Engineer: The target is an EF-hand protein from Neocallimastigaceae.

Target sequence: MGNNNDEYKCLSKISHFSEAEIQKLNEKFSKVSDKNHEIKKSQFMEIMTCHVESFSNKSKQLFLQRLFDAFDENHNDSIDFREFIKGLSIILKGSTDEKMELSFRIYDIEHKGYLTRKELEEFTCYMYKTLYPDDGEGEQKMKNMVQCLFEDLDVDGNEQLELTEFKLGALKEPIIVDFLEIFLKDQQ

Starting minibinder: RRRRRRFTIEDFDRRFRRFFNFFLYALYELFGLLPDPKDHGFRFNAFFFYYLLRFLFRRLLRYFFRRR

Predicted starting complex, target first:
């Protein structure tokens, strides 16, 4: 994949990075990417755990896997430079809506545009078991509480949490509102 | 009556927050652009994303610690 000024210009239009930032990111990405200018999930996990010792914790590895899957728009277990730049720019510079959508994709592993009870149960139970492997009672309680979450957020009552319901639910959280208010003040 | 839990919301939040700090640090070490210690905008954005990501978990944990 050639990396020229026309490519950097295109990438800056679909992301929040400048061409100069993209050029620097490409220089670093090329040092870790494969011959196809992509990073496989296994490589991503290895790179992150080698650079930060605390990433060896299994719950942190689950998050990294989900983040990778959210960046991997083609769902081929590899991310190319375009996917990397888009995902990274959302986390570090993107709008509230873009951040909510990326967060939703971390949960929506089947990429359906809605979350099912099963997906939430699987993710939350995995995280709980990773942190507290000997507490089966707590794991079962987490599953039982997913129903309360759907009653709280699922406006249609269809046991599917759509992106719009996810967004509305997030905006009811006081700490998220606090961050949004600070974000708007920084625009002045 | 009291029921002992193996974890708390604060313990989960602390573990995940530390991970996010190290994730941001790894991005800086690997890619040199982000997050810059002097650029509070990048840190603010990253933590905003973190809170958006975790709100479902935190809401579940609140139900987990309440009796029904």
């Amino acid at each position: 994949m050639g990396n020229n000024n026309d490519e950097y210009k295109c990438l800056s239009k679909i992301s929040h990075f400048s061409e100069a930032e993209i050029q620097k990111l490409n220089e670093k990405f090329s040092k870790v990417s494969d011959k196809n200018h992509e990073i496989k999930k296994s490589q991503f996990m290895e790179i992150m755990t080698c650079h930060v010792e605390s990433f060896s914790n299994k719950s942190k590895q689950l998050f990294l896997q989900r983040l990778f899957d959210a960046f991997d728009e083609n769902h081929n277990d590899s991310i190319d430079f375009r996917e990397f730049i888009k995902g990274l720019s959302i986390i570090l510079k993107g709008s509230t809506d873009e951040k909510m959508e990326l967060s939703f994709r971390i949960y929506d592993i089947e990429h359906k545009g809605y979350l099912t009870r099963k997906e939430l149960e699987e993710f939350t139970c995995y995280m709980y078991k990773t942190l507290y492997p000997d507490d089966g009672e707590g794991e079962q309680k987490m599953k039982n509480m997913v129903q309360c979450l759907f009653e709280d957020l699922d406006v249609d009552g269809n046991e599917q949490l759509e992106l719009t319901e996810f967004k509305l639910g997030a905006l009811k959280e006081p700490i998220i509102v606090d961050f949004l208010e600070i974000f708007l003040k920084d625009q002045q | 009556r009291r029921r002992r839990r193996r974890f708390t919301i604060e313990d989960f939040d602390r573990r995940f927050r530390r991970f996010f700090n190290f994730f941001l640090y790894a991005l800086y070490e690997l890619f040199g652009l982000l997050p810059d210690p002097k650029d509070h905008g990048f840190r603010f954005n990253a933590f905003f994303f973190y809170y958006l990501l975790r709100f479902l978990f935190r809401r579940l944990l609140r139900y987990f610690f309440r009796r029904r």

Analyst: Every structure and every effect on binding here is a computational prediction, not an experimental measurement.

Engineer: The first trial makes the binder replacements R3->N and Y51->F. How does it fare?

Analyst: It scores below the starting design, which remains the working design. R3 has no lasting contact with the target, while Y51, in the binder's second helix, lies against target I175 and F179. The variant cannot be placed with confidence, so its contacts offer no explanation.

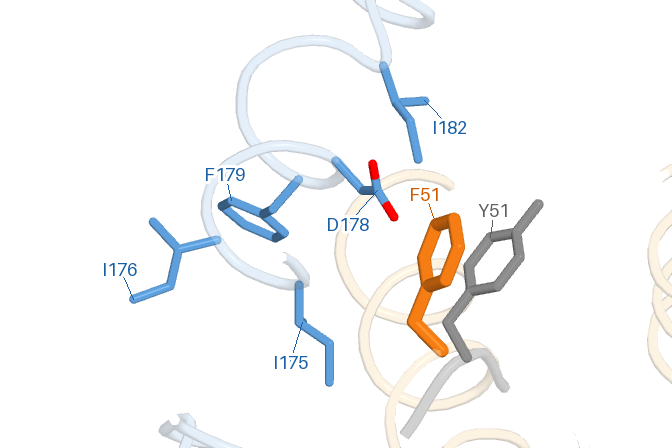
Y51->F near target I175 and F179, with the old side chain gray, the new one orange and target residues blue. Throughout, dashed lines are the polar contacts of just the one model drawn; the discussion ignores those that don't recur across predictions.

Engineer: What about F55->S with L56->I, also in the second helix?

Analyst: The calculation disfavors the pair, and the pose is again uncertain. Binder F55 normally rests on target F166, G169, A170, E173 and I176, and L56 on target Y107, L149 and F166. Serine gives up a large nonpolar surface and isoleucine suits a helix less well than leucine, so either could be responsible.

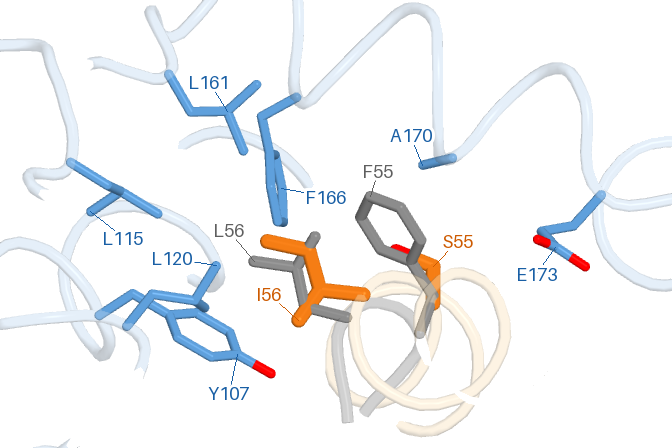
F55->S and L56->I near target Y107, F166, A170 and E173.

Engineer: And L30->F, in the first helix?

Analyst: It scores about level with the working design and is not kept. Leucine touches target I47 and H51. Phenylalanine keeps I47, trades H51 for V32 and makes a backbone hydrogen bond with target K28. The site seems to accommodate either hydrophobic shape.

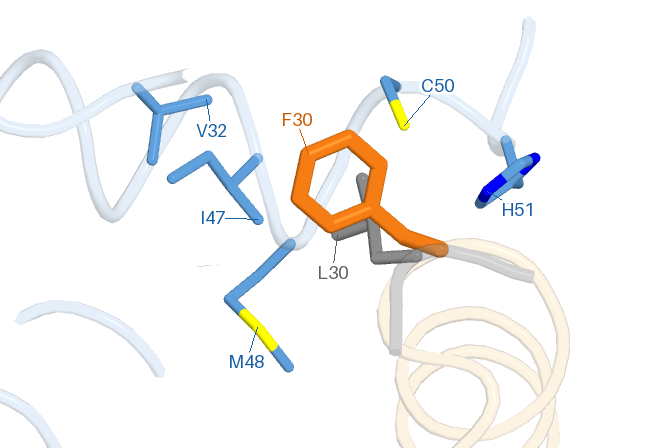
L30->F near target V32, I47 and H51.

Engineer: What does R54->F do in the second helix?

Analyst: It is strongly favored and becomes the working design. The contacts explain little: arginine only grazes target Y107 and I175, and phenylalanine only grazes target F63, Y107 and M127. Elsewhere, binder F23 picks up target L64 and binder F47 leaves target F179. My inference is that these largely nonpolar surroundings suit a neutral ring better than a charge that needs water or a partner.

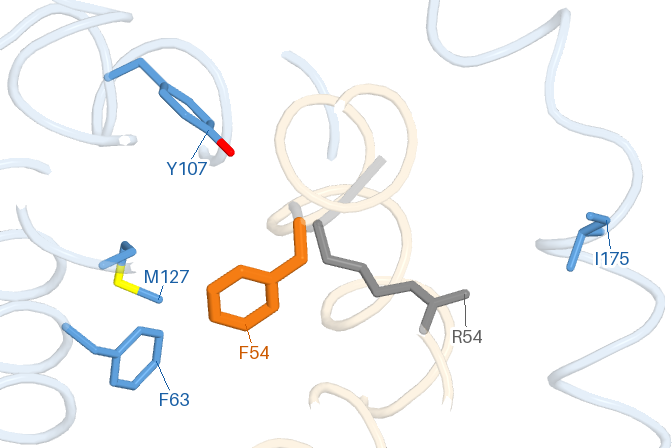
R54->F near target F63, Y107, M127 and I175.

Engineer: How about F64->Y, near the end of that helix?

Analyst: The calculation is essentially indifferent, so F64 stays. Both rings lie on target G138, K141 and M142, and tyrosine adds a hydrogen bond to target D135. That bond may merely replace ones the groups would make with water.

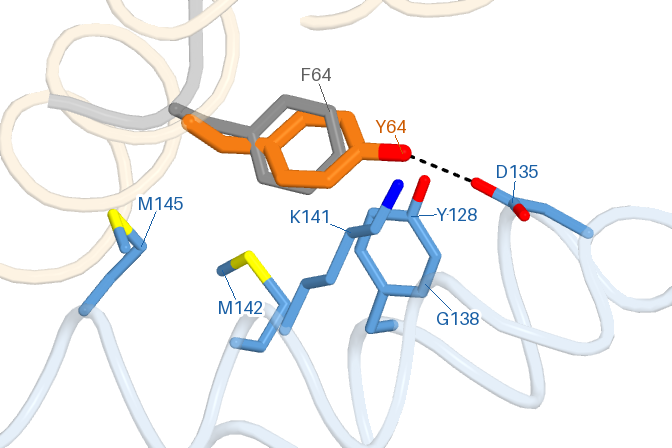
F64->Y near target D135, G138, K141 and M142.

Engineer: Suppose F16->A comes together with F47->I?

Analyst: That scores below the working design and is dropped. In the first helix, F16 spans target S59, M127 and L131, whereas alanine reaches only L131. In the second, I47 meets target F179, where F47 has no stable contact. Losing the ring at 16 is a plausible cost, though the pairing leaves that open.

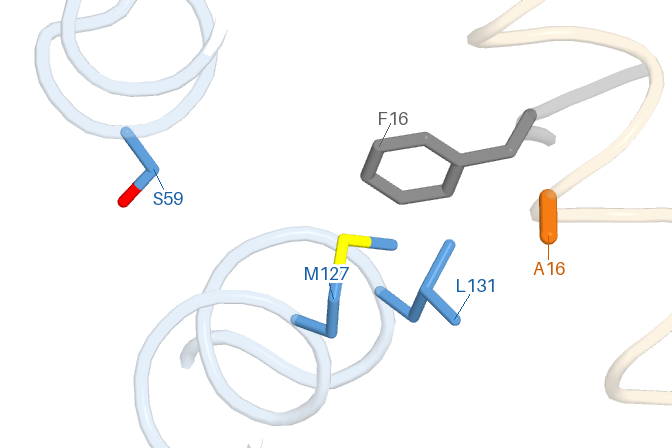
F16->A near target S59, M127 and L131.

Engineer: What comes of F12->I with F64->Q?

Analyst: They are disfavored, and neither is kept. Position 12, in the first helix, only brushes the target around L131 with either side chain. Glutamine at 64 leaves target G138, K141 and M142 for M145. Since tyrosine is tolerated there, a ring may matter more than strict hydrophobicity, but F12->I could contribute too.

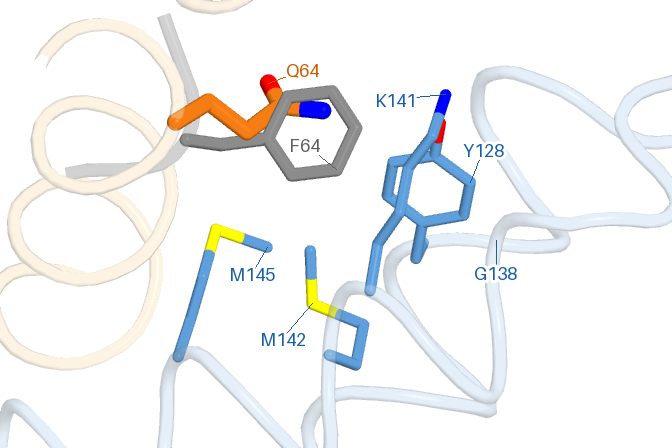
F64->Q near target G138, K141, M142 and M145.

Engineer: And A26->L with F49->E?

Analyst: This variant falls far below the working design and is discarded. In the first helix, leucine settles against target M48 and H51, where alanine hardly reaches the surface. In the second, F49 sits among target I91, K99, L102 and S103. Glutamate forms a salt bridge with K99 but loses L102 and S103, and binder N45 comes away from target L92 and K93. A charge in this mostly hydrophobic pocket probably costs more than the bridge repays, although the leucine's share is unknown.

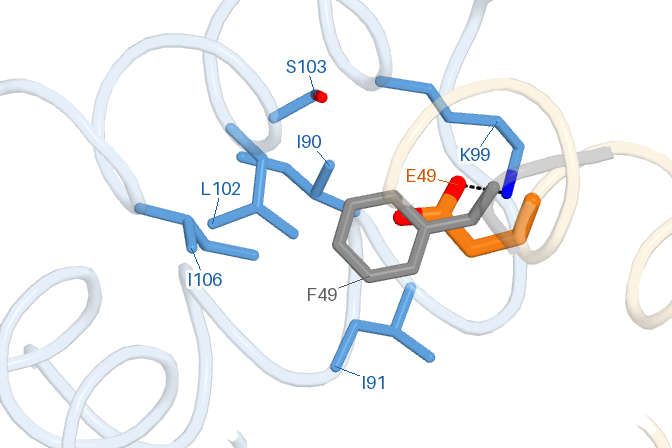
F49->E near target I91, K99, L102 and S103.

Engineer: What happens with F42->L, early in the second helix?

Analyst: It is neither favored nor disfavored, and F42 stays. Both side chains contact target L92 and K93, which suggests that a smaller hydrophobic group covers this spot adequately.

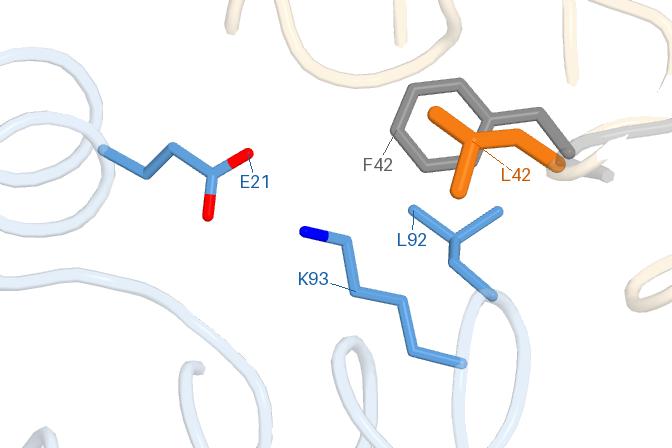
F42->L near target L92 and K93.

Engineer: How do F16->V and R17->M do in the first helix?

Analyst: Together they score below the working design, so both are dropped. Valine loses the ring's contacts with target S59, M127 and L131, and neither residue at 17 engages the target consistently. Neighboring binder F20 also lets go of target F63. As with alanine, position 16 seems to need more reach, though here too it changes alongside another residue.

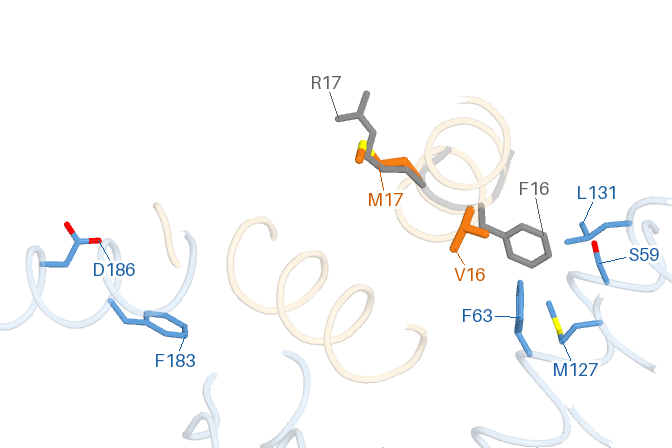
F16->V and R17->M, with target S59, F63, M127 and L131 among the residues drawn.

Engineer: And F19->K, a turn further along?

Analyst: The calculation disfavors it, and F19 is retained. The ring nestles against target F55, K60 and F63, while lysine just skims target V52, S54, F55, S56 and S59. With only one replacement involved, the loss belongs to this position. Lysine probably cannot reproduce the aromatic packing, and its charge may be unwelcome near target K60.

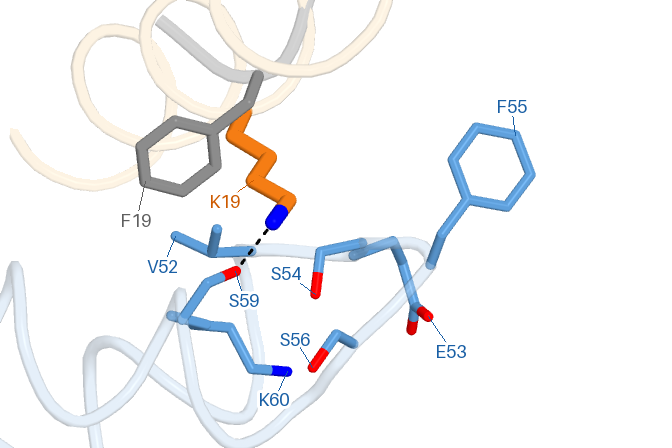
F19->K near target F55, S56, S59 and K60.

Engineer: What about L53->M, in the middle of the second helix?

Analyst: There is no appreciable change, so leucine stays. Methionine keeps the packing on target F63 and I106 and the backbone hydrogen bond with target Y107, while the contact with target S103 becomes another backbone hydrogen bond. A flexible nonpolar chain of similar size apparently fills the space equally well.

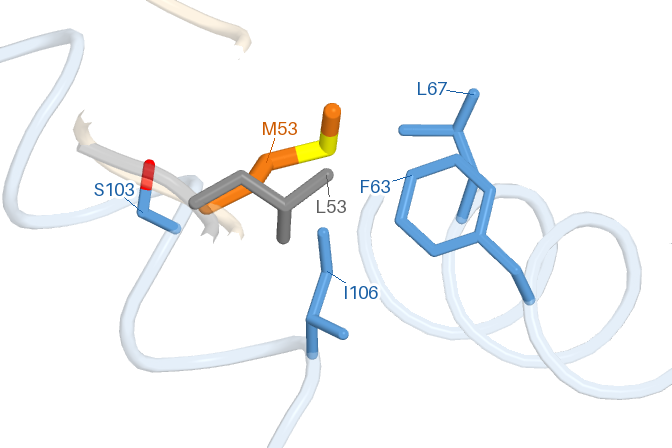
L53->M near target F63, S103 and I106.

Engineer: Does Y63->F make a difference, late in that helix?

Analyst: It comes out roughly even and is not adopted. Tyrosine lies on target M145 and C148 and hydrogen bonds to target D152, whereas phenylalanine keeps only M145. As at binder position 64, a hydroxyl's bond to an aspartate seems to count for little.

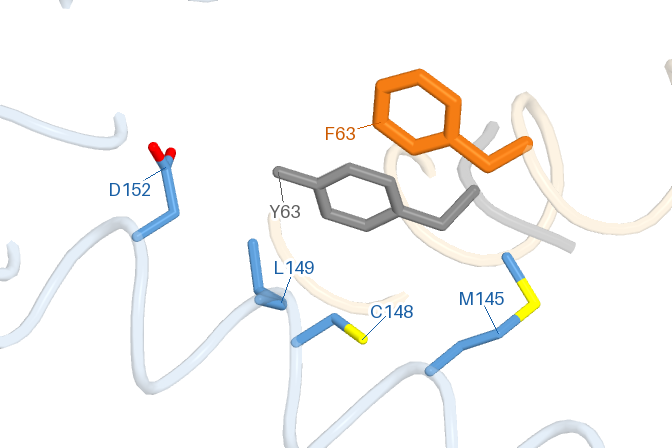
Y63->F near target M145, C148 and D152.

Engineer: And D11->E, early in the first helix?

Analyst: It scores on a par with the working design, which keeps D11. Aspartate has only a faint contact with target Y132, and glutamate has no persistent one, so there appears to be little to lose.

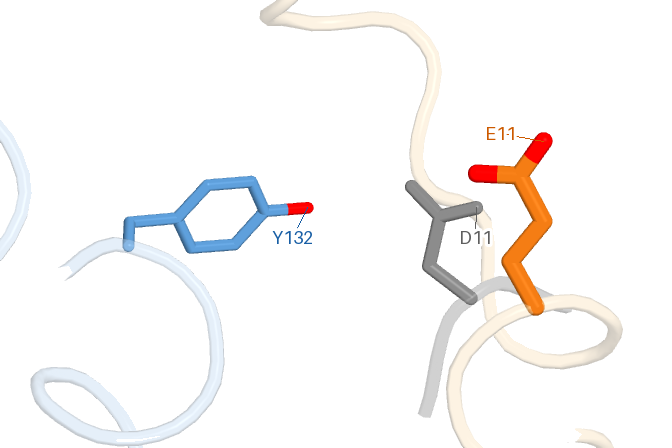
D11->E near target Y132.

Engineer: What is the result of F23->Y with F57->L, one in each helix?

Analyst: The pair scores above the working design, and both are carried forward alongside F54. Binder F23 contacts target M48, F55, F63, L64 and L67. Tyrosine keeps F63 and L64, gives up the others, and lies against target K60, hydrogen bonding to its backbone. Leucine at 57 retains the ring's contacts with target T124, M127 and M142 and adds Y128. Binder F19 also shifts from target F63 toward S59 and M127. A hydroxyl with a backbone partner or a better fit at 57 could explain the gain, but their effects cannot be separated.

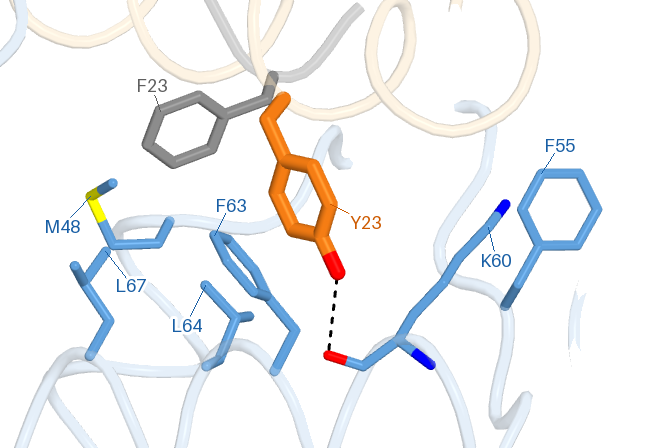
F23->Y near target M48, K60, F63 and L64.

Engineer: How about R6->Q with E29->L?

Analyst: These are strongly disfavored, and the working design stands. In the binder's opening loop, R6 is just within reach of target Y132, and glutamine has no regular contact. In the first helix, E29 skirts target K28 and the T49 to H51 loop, while leucine presses against target I47, M48 and H51. The whole binder shifts: its D13, F16 and R17 meet target I182, F16 leaves target L131, and F19 leaves target S59 and M127. The new hydrophobic residue may encourage a poorer arrangement, though R6->Q could also play a part.

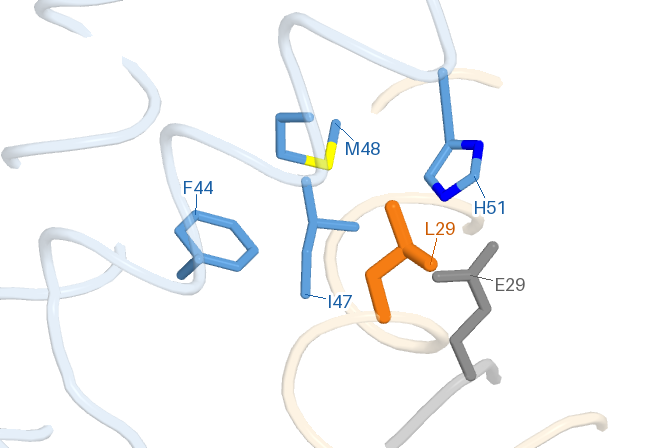
E29->L near target I47, M48 and H51, with the old binder laid onto the new pose.

Engineer: Which design comes out best overall?

Analyst: The one carrying R54->F, F23->Y and F57->L. It scores far above the start, and its interface is predicted with confidence.

Final sequence: RRRRRRFTIEDFDRRFRRFFNFYLYALYELFGLLPDPKDHGFRFNAFFFYYLLFFLLRRLLRYFFRRR

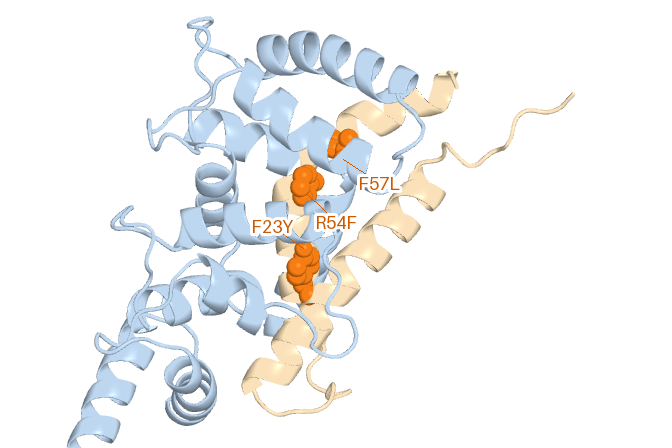
The whole final complex, with the target pale blue, the binder pale orange and side chains that differ from the start as orange spheres.

Engineer: So what does this target want from a binder?

Analyst: The predictions favor broad hydrophobic coverage from both helices. In the second, binder F48, F49, L52 and L53 fill the region around target K99, M100, L102 and I106. Binder F55 covers target F166 and A170, while L56, L57 and L60 reach target L149, M127 and M142. At 54 the clearest preference is for phenylalanine over arginine, and in the final model that ring rests on target F123 and M127.

In the first helix, the calculation favors a ring at 19, beside target S59 and K60, and probably a large side chain at 16, against target L131. Tyrosine at 23 and leucine at 57 are favored as a pair. Positions 30, 42 and 53 accept the similar hydrophobic residues tried, and 63 and 64 take either phenylalanine or tyrosine.

The predictions argue against lysine at 19 and, less certainly because those replacements come in pairs, against a charge at 49, a small residue at 16 or 55, glutamine at 64 and leucine at 29. An added hydrogen bond or salt bridge does not by itself promise stronger predicted binding, especially when it comes at the expense of nonpolar packing.